# Redesigning a Minibinder Against an ATPase Delta Subunit

The target is F-type ATPase subunit delta from the Microgenomates group, possibly only one domain of it.

Target sequence: MDILSTILTNTYTIQDLRRRVRLLKSHLENIYFGHHREELSPEDSSWISSLSDSFVSEFNKDNIHALFNSLEDQIKKLNPLVIYLAFEPGQEQIEQIGFWVKKNLTQPKVFEIKIDPALLGGAALVNGGVYKDYSLRSKIGEQGETILAEFKKYIR

Starting binder, an 87-residue minibinder: MDLIIRVIINLAVFLLRLVRRDPEYLEFALFFSGFGPDRFRFRILGHDIYIRLYSPDIVDVEVRGSVFRVDMSGDDPVIREIRRRRR

Here is the predicted structure of the unmutated complex.
């Protein structure tokens, strides 16, 4: 069973991936060594509870640190699609983007959301250093003089 | 109708017309913004503007909780308030 691939099944952003890896490690450390764990959000608790017994059985007291070191190294090698948005996305939107990424890209399998209100709308994408700007800011920049002229009609 | 709202709606109509002339922009920007081909979200003068298309010429614009129906078939948009936010 590939541990990273199993976690990635329902994990879409690199931020959620890192957070879930830390949560899983903390959860297992509580089980094996009695370490105290902070309370979980309902969403995180639901995710932990969704993990199959067969997946959890891949870990034990003797291998947990080696497995998480390997997992963390694999995560460092990921090169996420970076998506700039003007507005914080909802979970439904994140899932829709995630399905698109998993369907249409061989790599990367995760994305990173960055909020930039200056985009005014639309999105800007960075994949492997290639930048594509589909923002409203870019469209306004292309038509700046025309837009300014229209705006001036309403401000006397 | 509030003058600022009238300015925002007219600018939104202008921007909508501008972005609709670019099919590549529509296809990718709408997808990643989380709205379908008949819905747009813009930030104009610090306000969140939601636009819903009913036809090429008829749209609803939501601003500050009120909804305005805009007929864009003529040179000058015809704006009618259809729902006012109370409180």
């Amino acid at each position: 069973m590939d541990i990273l691939s199993t976690i990635l099944t329902n994990t879409y952003t690199i931020q959620d991936l890192r957070r879930r890896v830390r949560l899983l490690k903390s959860h297992l450390e509580n089980i094996y060594f009695g370490h105290h764990r902070e309370e979980l959000s309902p969403e995180d608790s639901s995710w932990i509870s969704s993990l199959s017994d067969s997946f959890v059985s891949e870990f034990n007291k003797d291998n947990i640190h080696a497995l998480f070191n390997s997992l963390e190294d694999q995560i460092k090698k990921l090169n996420p699609l970076v998506i700039y948005l003007a507005f914080e996305p909802g979970q439904e939107q994140i899932e829709q983007i995630g399905f698109w990424v998993k369907k249409n890209l061989t790599q990367p399998k995760v994305f990173e959301i960055k909020i930039d209100p200056a985009l005014l709308g639309g999105a800007a994408l960075v994949n492997g250093g290639v930048y594509k700007d589909y923002s409203l800011r870019s469209k306004i920049g292309e038509q700046g003089e025309t837009i300014l002229a229209e705006f001036k009609k309403y401000i006397r | 109708m509030d003058l600022i709202i009238r300015v925002i709606i007219n600018l939104a109509v202008f921007l909508l017309r501008l972005v609709r002339r670019d099919p590549e922009y529509l296809e990718f920007a709408l997808f990643f913004s989380g709205f379908g081909p008949d819905r747009f979200r813009f930030r104009i003068l610090g306000h969140d503007i939601y636009i819903r298309l009913y036809s090429p010429d008829i749209v609803d614009v939501e601003v500050r909780g009120s909804v305005f129906r805009v007929d864009m078939s003529g040179d000058d948009p015809v704006i009618r308030e259809i729902r006012r936010r109370r409180r």

Everything below, structures and outcomes alike, was computed by modelling the complex and judging its interface; nothing was measured.

1. The first candidate carried three swaps: Y to V at position 25 and S to E at position 33, both in the binder's helix 2, and D to R at position 48 in strand 2. It was predicted to bind worse than the template, which remained the starting design. There, Y25 had lain against the target's Y134, S135, L136 and K139, with its side chain H-bonded to the backbone of L136. S33 had H-bonded through its side chain to the backbone of G122 and through its own backbone to Q93, while D48 only grazed F87. The candidate's placement was too uncertain to read new contacts. V cannot replace the side-chain H-bond of Y, which may have contributed, but the three effects cannot be separated.

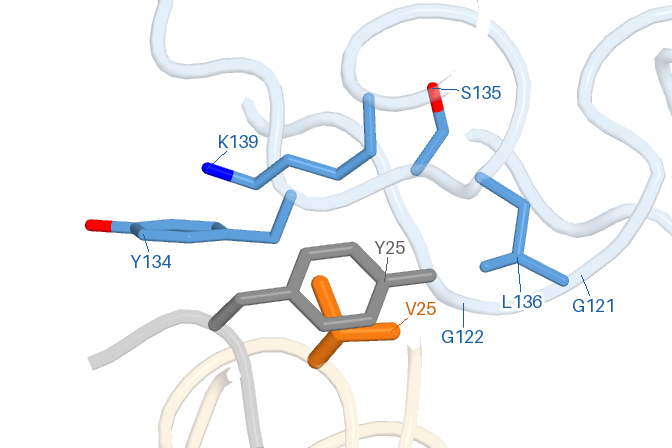
Y to V at position 25, near the target's Y134, L136 and K139 (old side chain gray, new one orange, target residues blue). Here and below, any dashes link polar atoms that lie close in one sampled model; only those that persist from model to model count as bonds in the text.

2. The next candidate had one swap in helix 2, F to Y at position 31. The modelled interaction was about as strong as the template's, so the starting design was kept. F31 had rested on the target's W100; Y31 touched both W100 and F99. Nearby, the binder's E27 gained an H-bond to W100, V19 met K139, and Y25 exchanged its contact with Y134 for one with G122. Y keeps the aromatic ring of F, which probably explains why W100 was still covered.

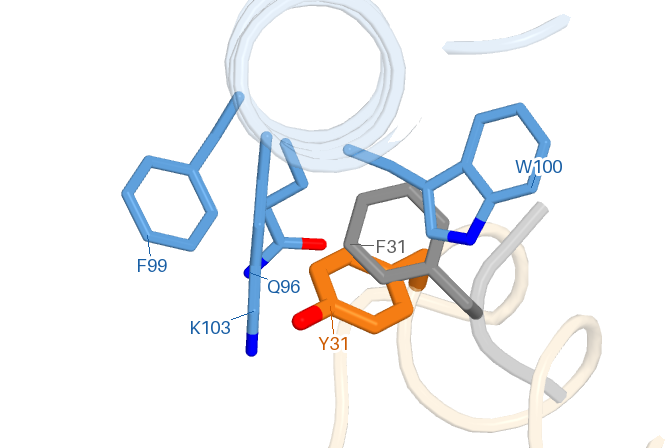
F to Y at position 31, near the target's F99 and W100.

3. Three swaps came together here: Y to H at position 25, F to P at position 32, and R to V at position 43 in strand 1. The modelled interface neither improved nor deteriorated appreciably, and the template stood. H25 kept Y134 and K139 and H-bonded to S138, but lost S135 and L136. F32 had touched the target's I83, I97, W100, A123 and L125, with a backbone H-bond to Q93; P32 touched only L85. V43 kept the contacts of R43 with F87 and L120, including the backbone pairing with L120. New contacts from E27, F28 and F31 may have offset the loss at position 32, though the contacts do not settle this.

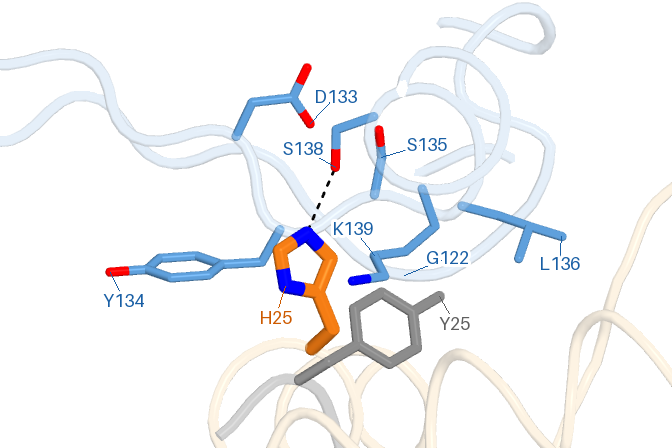
Y to H at position 25, near the target's Y134, S138 and K139.

4. This candidate changed A to F at position 29 in helix 2. It was predicted to bind better than the starting design and became the template. A29 had hardly reached the target's G122 and Y134, whereas F29 packed against G121, G122 and L136. F32 also reached L85, and the side chain of Y25 gained an H-bond to the backbone of S135. There were losses too: the salt bridge from D22 to K139, and packing by E24 on Y134 and by Y25 on S135. The likeliest reason for the gain is the larger apolar surface that F offers to L136 and the neighboring glycines.

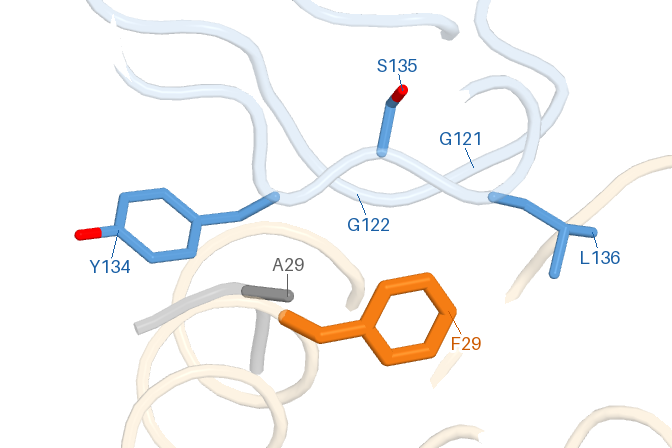
A to F at position 29, near the target's G121, G122 and L136.

5. Positions 25, 32 and 43 were changed again, this time Y to E, F to Y and R to I. The swaps were together predicted to destabilize the complex, and the A29F design stayed the template. In it, Y25 had packed on the target's Y134 and K139, F32 had filled a largely apolar pocket formed by I83, L85, I97, A123 and L125, and R43 had lain on F87 while pairing through its backbone with L120. No dependable placement emerged for the candidate. The added hydroxyl of Y may suit that apolar pocket poorly, but no single swap can be blamed.

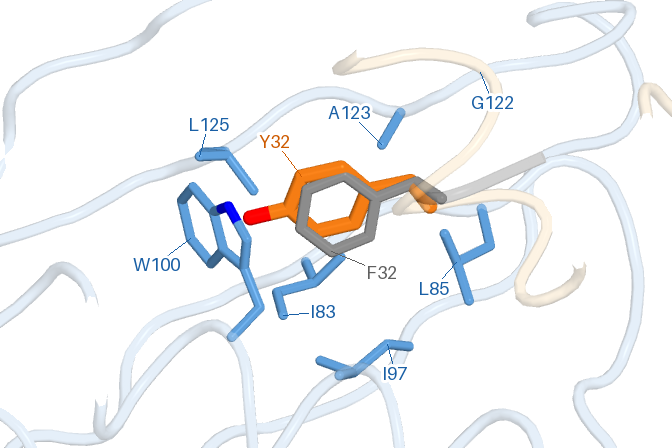
F to Y at position 32, near the target's I83, L85, I97 and L125.

6. In helix 1, V became I at position 7. The predicted binding was essentially unchanged, so the template was not replaced. Both V7 and I7 packed on the target's F151 and Y154, and the salt bridge between the binder's D22 and the target's K139 reappeared. The two side chains are both apolar and close in size, which fits the similar result.

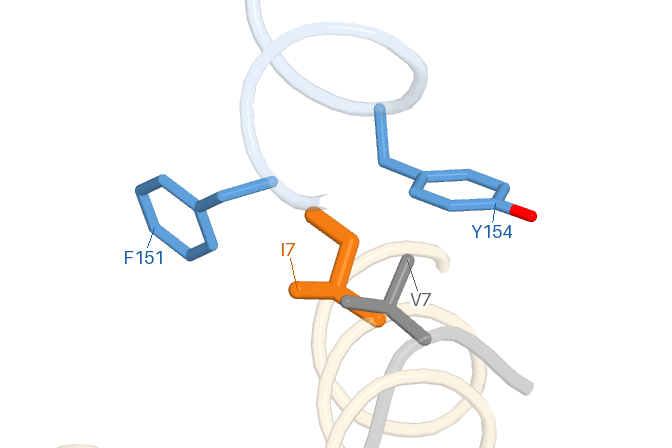
V to I at position 7, near the target's F151 and Y154.

7. The same V to I swap at position 7 returned alongside F to M at position 28 in helix 2 and R to Q at position 87 in the loop at the chain's end. The modelled interface improved, and this candidate became the template. I7 now touched F151 but not Y154, M28 kept the contacts of F28 with W100 and Y134, and residue 87 had no steady target contact before or after. Since V to I alone had made little difference, the gain probably depended on one or both of the other swaps. The contacts do not show how.

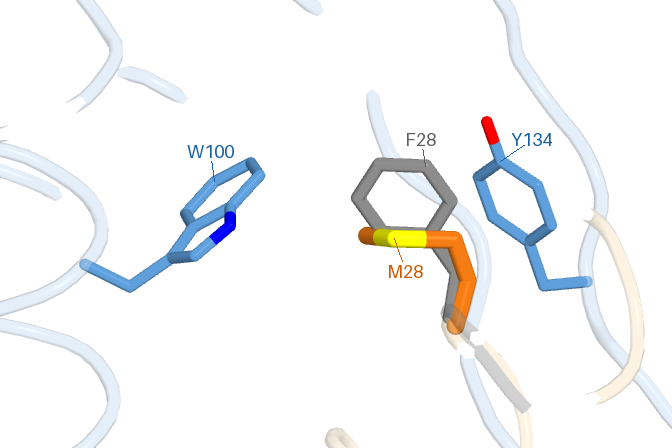
F to M at position 28, near the target's W100 and Y134.

8. F was replaced by V at position 14 in helix 1. The modelled interaction got stronger, and the swap was carried forward. F14 had packed on the target's T146, I147 and E150; V14 gave up T146, kept the other two and gained Y154. L18 now met I147, and P77 met Y154. Against that, N10 lost its H-bond to Y154, and Y25 lost one to the backbone of Y134. The smaller V may have let neighboring residues sit closer to the target.

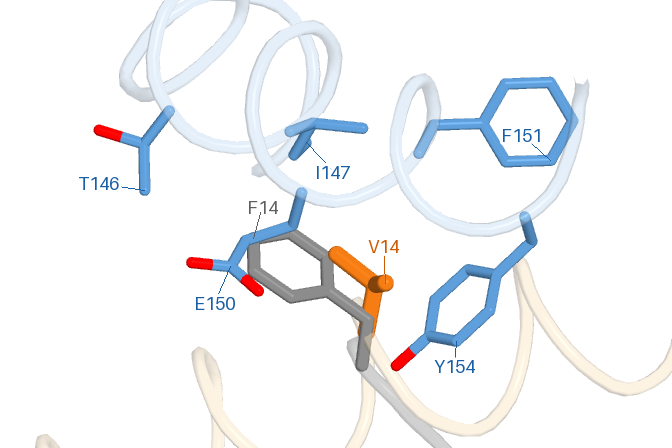
F to V at position 14, near the target's I147, E150 and Y154.

9. At position 17 in helix 1, R became K. This candidate matched the template in predicted binding and did not displace it. R17 had barely met the target's Y154, while K17 formed an H-bond with it. N10 also gained contact with F151, and L15 with I140. Both side chains are long and positively charged, a likely reason the exchange mattered little.

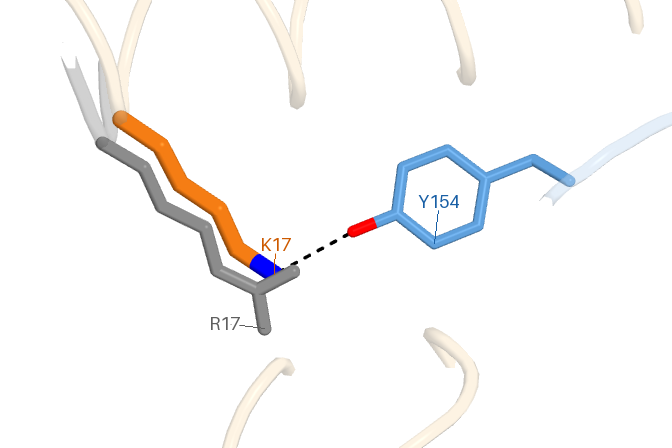
R to K at position 17, near the target's Y154.

10. Position 31 was revisited with F to L. The complex was predicted to be neither stabilized nor destabilized to any clear extent, and the template held. Both F31 and L31 packed on the target's I97 and W100. N10, V13 and L15 gained contacts with F151, Y154 and I140 respectively, while F29 lost L136. L has no ring but is still apolar, which seems to be enough beside these residues.

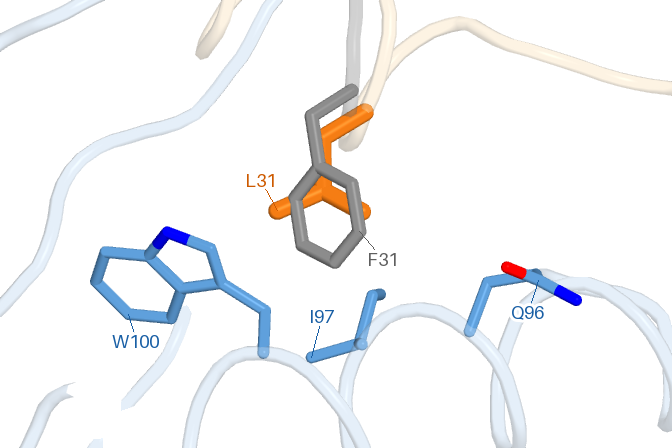
F to L at position 31, near the target's I97 and W100.

11. Two helix 1 swaps were paired: N to Y at position 10 and L to I at position 15. The modelled interface improved, and both became part of the template. N10 had packed only on the target's Y154, but Y10 covered F151 as well. I15 kept L136 and lost I147. Elsewhere, L18 met K139, F32 met G122, and the side chain of S33 H-bonded to the backbone of G122. Y offers more aromatic surface than N to F151 and Y154, a plausible contribution, though the pair was not separated.

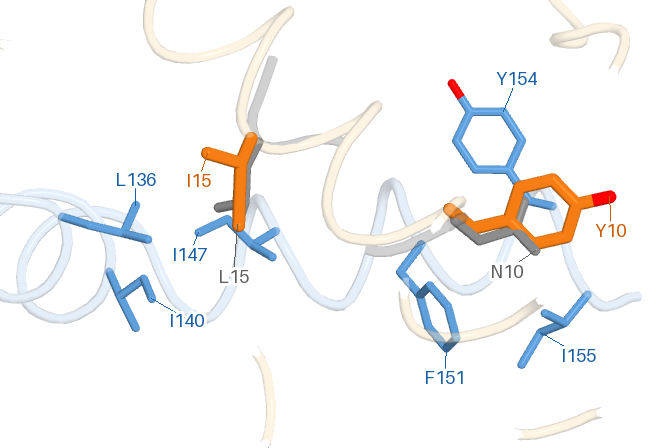
N to Y at position 10 and L to I at position 15, near the target's L136, I147, F151 and Y154.

12. Another helix 1 pair followed: R to A at position 6 and L to V at position 18. This candidate was predicted to bind better and became the template. Residue 6 had no steady target contact in either form. V18 kept the target's Q143 and I147 but lost K139. Meanwhile, the binder's R21 formed a salt bridge with E150, and D48 touched F87. The new pairing of opposite charges may have helped, but the benefit cannot be assigned to either swap.

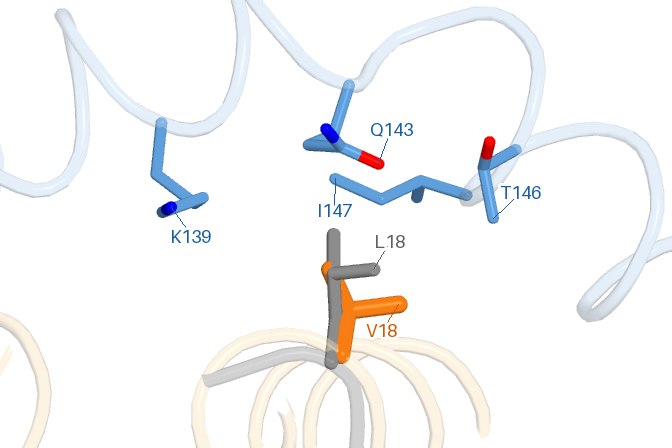
L to V at position 18, near the target's K139, Q143 and I147.

13. F to L at position 31 came back, now with I to V at position 51 in strand 2. The modelled interaction was about equal to the template's, which was retained. F31 and L31 both packed on the target's Q96, I97 and W100, and residue 51 had no steady target contact in either form. The side chain of Y25 gained H-bonds to the backbones of Y134 and L136, while V18 lost I147 and F29 lost G122. An apolar side chain at position 31 again appeared sufficient without a ring.

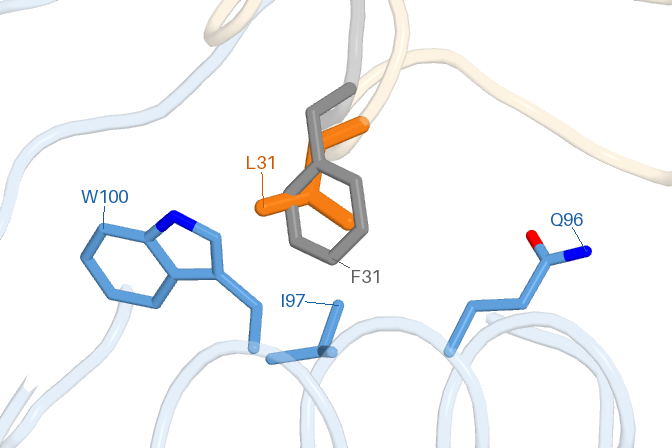
F to L at position 31, near the target's Q96, I97 and W100.

14. A single swap changed G to A at position 34, in the loop after helix 2. The modelled interface deteriorated greatly, and the template was kept. G34 had H-bonded through its backbone to the target's Q93; A34 had no steady target contact, and F31 lost Q96. Even the small added methyl group may be too much at this position.

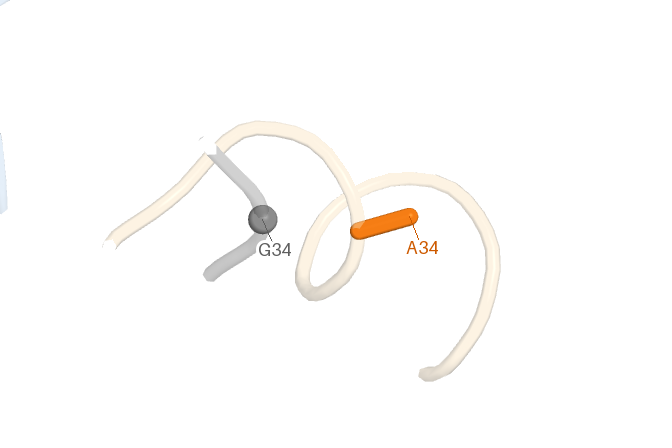
G to A at position 34, with no target residue close enough to be drawn.

15. Three swaps were combined: D to N at position 38 and D to E at position 75, both in loops, and L to F at position 53 in strand 2. Predicted binding barely differed, so the template stayed. Residues 38 and 53 had no steady target contact before or after. D75 had H-bonded through its backbone to the target's Y154, and E75 did the same. Since this bond does not use the side chain, its survival is unsurprising.

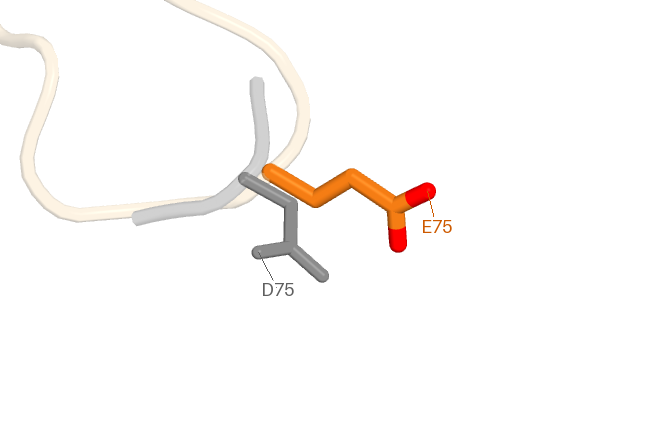
D to E at position 75, with no target residue close enough to be drawn.

16. F became Y at position 68 in strand 4. The complex was modelled as about equally stable, and the swap was not carried forward. Neither side chain had a steady contact with the target, which probably explains the small effect.

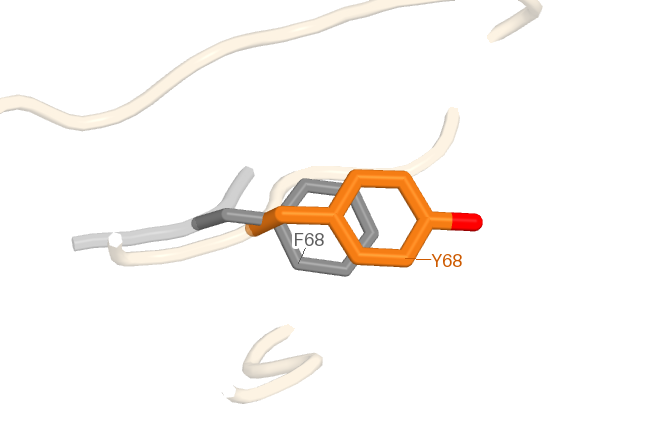
F to Y at position 68, with no target residue close enough to be drawn.

17. G to A at position 34 was tried again, together with Y to F at position 50 in strand 2. The candidate was predicted to bind far worse, leaving the template in place. The backbone H-bond from position 34 to the target's Q93 was lost again, and the binder shifted on the target. V14 lost F151 and Y154, and I15 lost L136, while V18 gained K139 and E24 gained Y134. Residue 50 had no steady contact in either form, so the G to A swap, damaging on its own before, is the likelier cause.

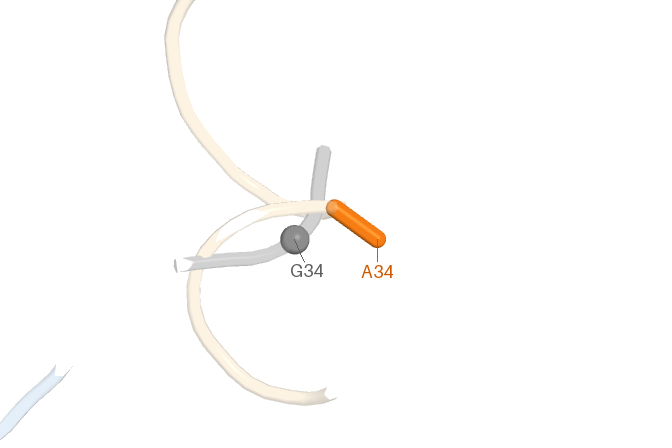
G to A at position 34, with no target residue close enough to be drawn.

18. At position 10, Y was changed to V. The modelled interface was about as good as the template's, so Y10 was retained. Both side chains packed on the target's F151 and Y154, and I15 gained I147. Apolar contact with this pair seems to matter more here than a ring or a hydroxyl.

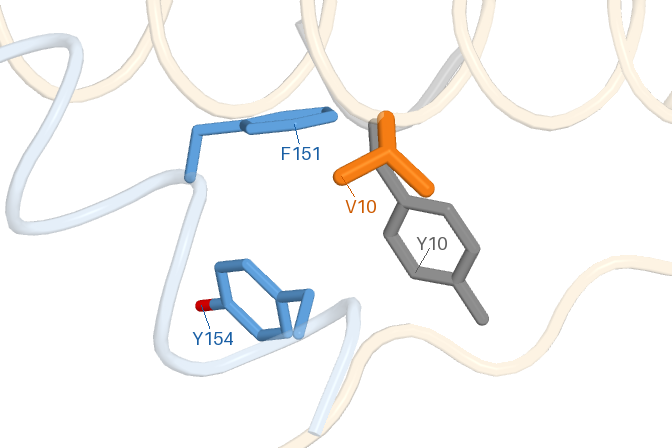
Y to V at position 10, near the target's F151 and Y154.

The best design overall was the candidate from paragraph 12. It was predicted to bind far better than the starting design, with a confidently modelled interface.

Final binder sequence: MDLIIAIIIYLAVVILRVVRRDPEYLEMFLFFSGFGPDRFRFRILGHDIYIRLYSPDIVDVEVRGSVFRVDMSGDDPVIREIRRRRQ

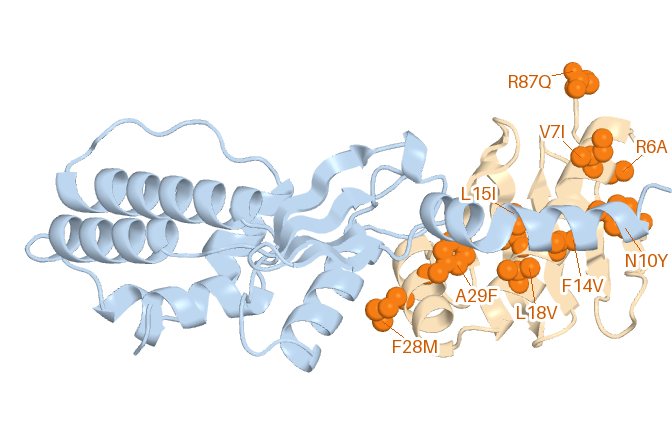
The whole final complex, with the target pale blue, the binder pale orange, and side chains that differ from the start shown as orange spheres.

**What this target wants from a binder**

The predictions favor two helices that present mostly apolar side chains. In helix 1, positions 7, 10, 14, 15 and 18 face the target's L136, I147, F151 and Y154. Compact V or I serves well at 7 and 14, and either Y or V at 10. In helix 2, a large apolar residue at 29 is the clearest single gain. Position 31 needs apolar cover for W100, and F, Y and L were nearly equal there.

F32 fills the apolar pocket around I83, I97 and L125, yet P was tolerated there alongside other swaps, so the need for F remains unproven. Y25 combines packing with H-bonding; V and E at that position appeared only in weaker combinations. Charge pairs, R21 with E150 and D22 with K139, look helpful rather than essential.

The firmest warning is to leave G34 alone. Swaps at positions without steady target contact, such as 68, changed little.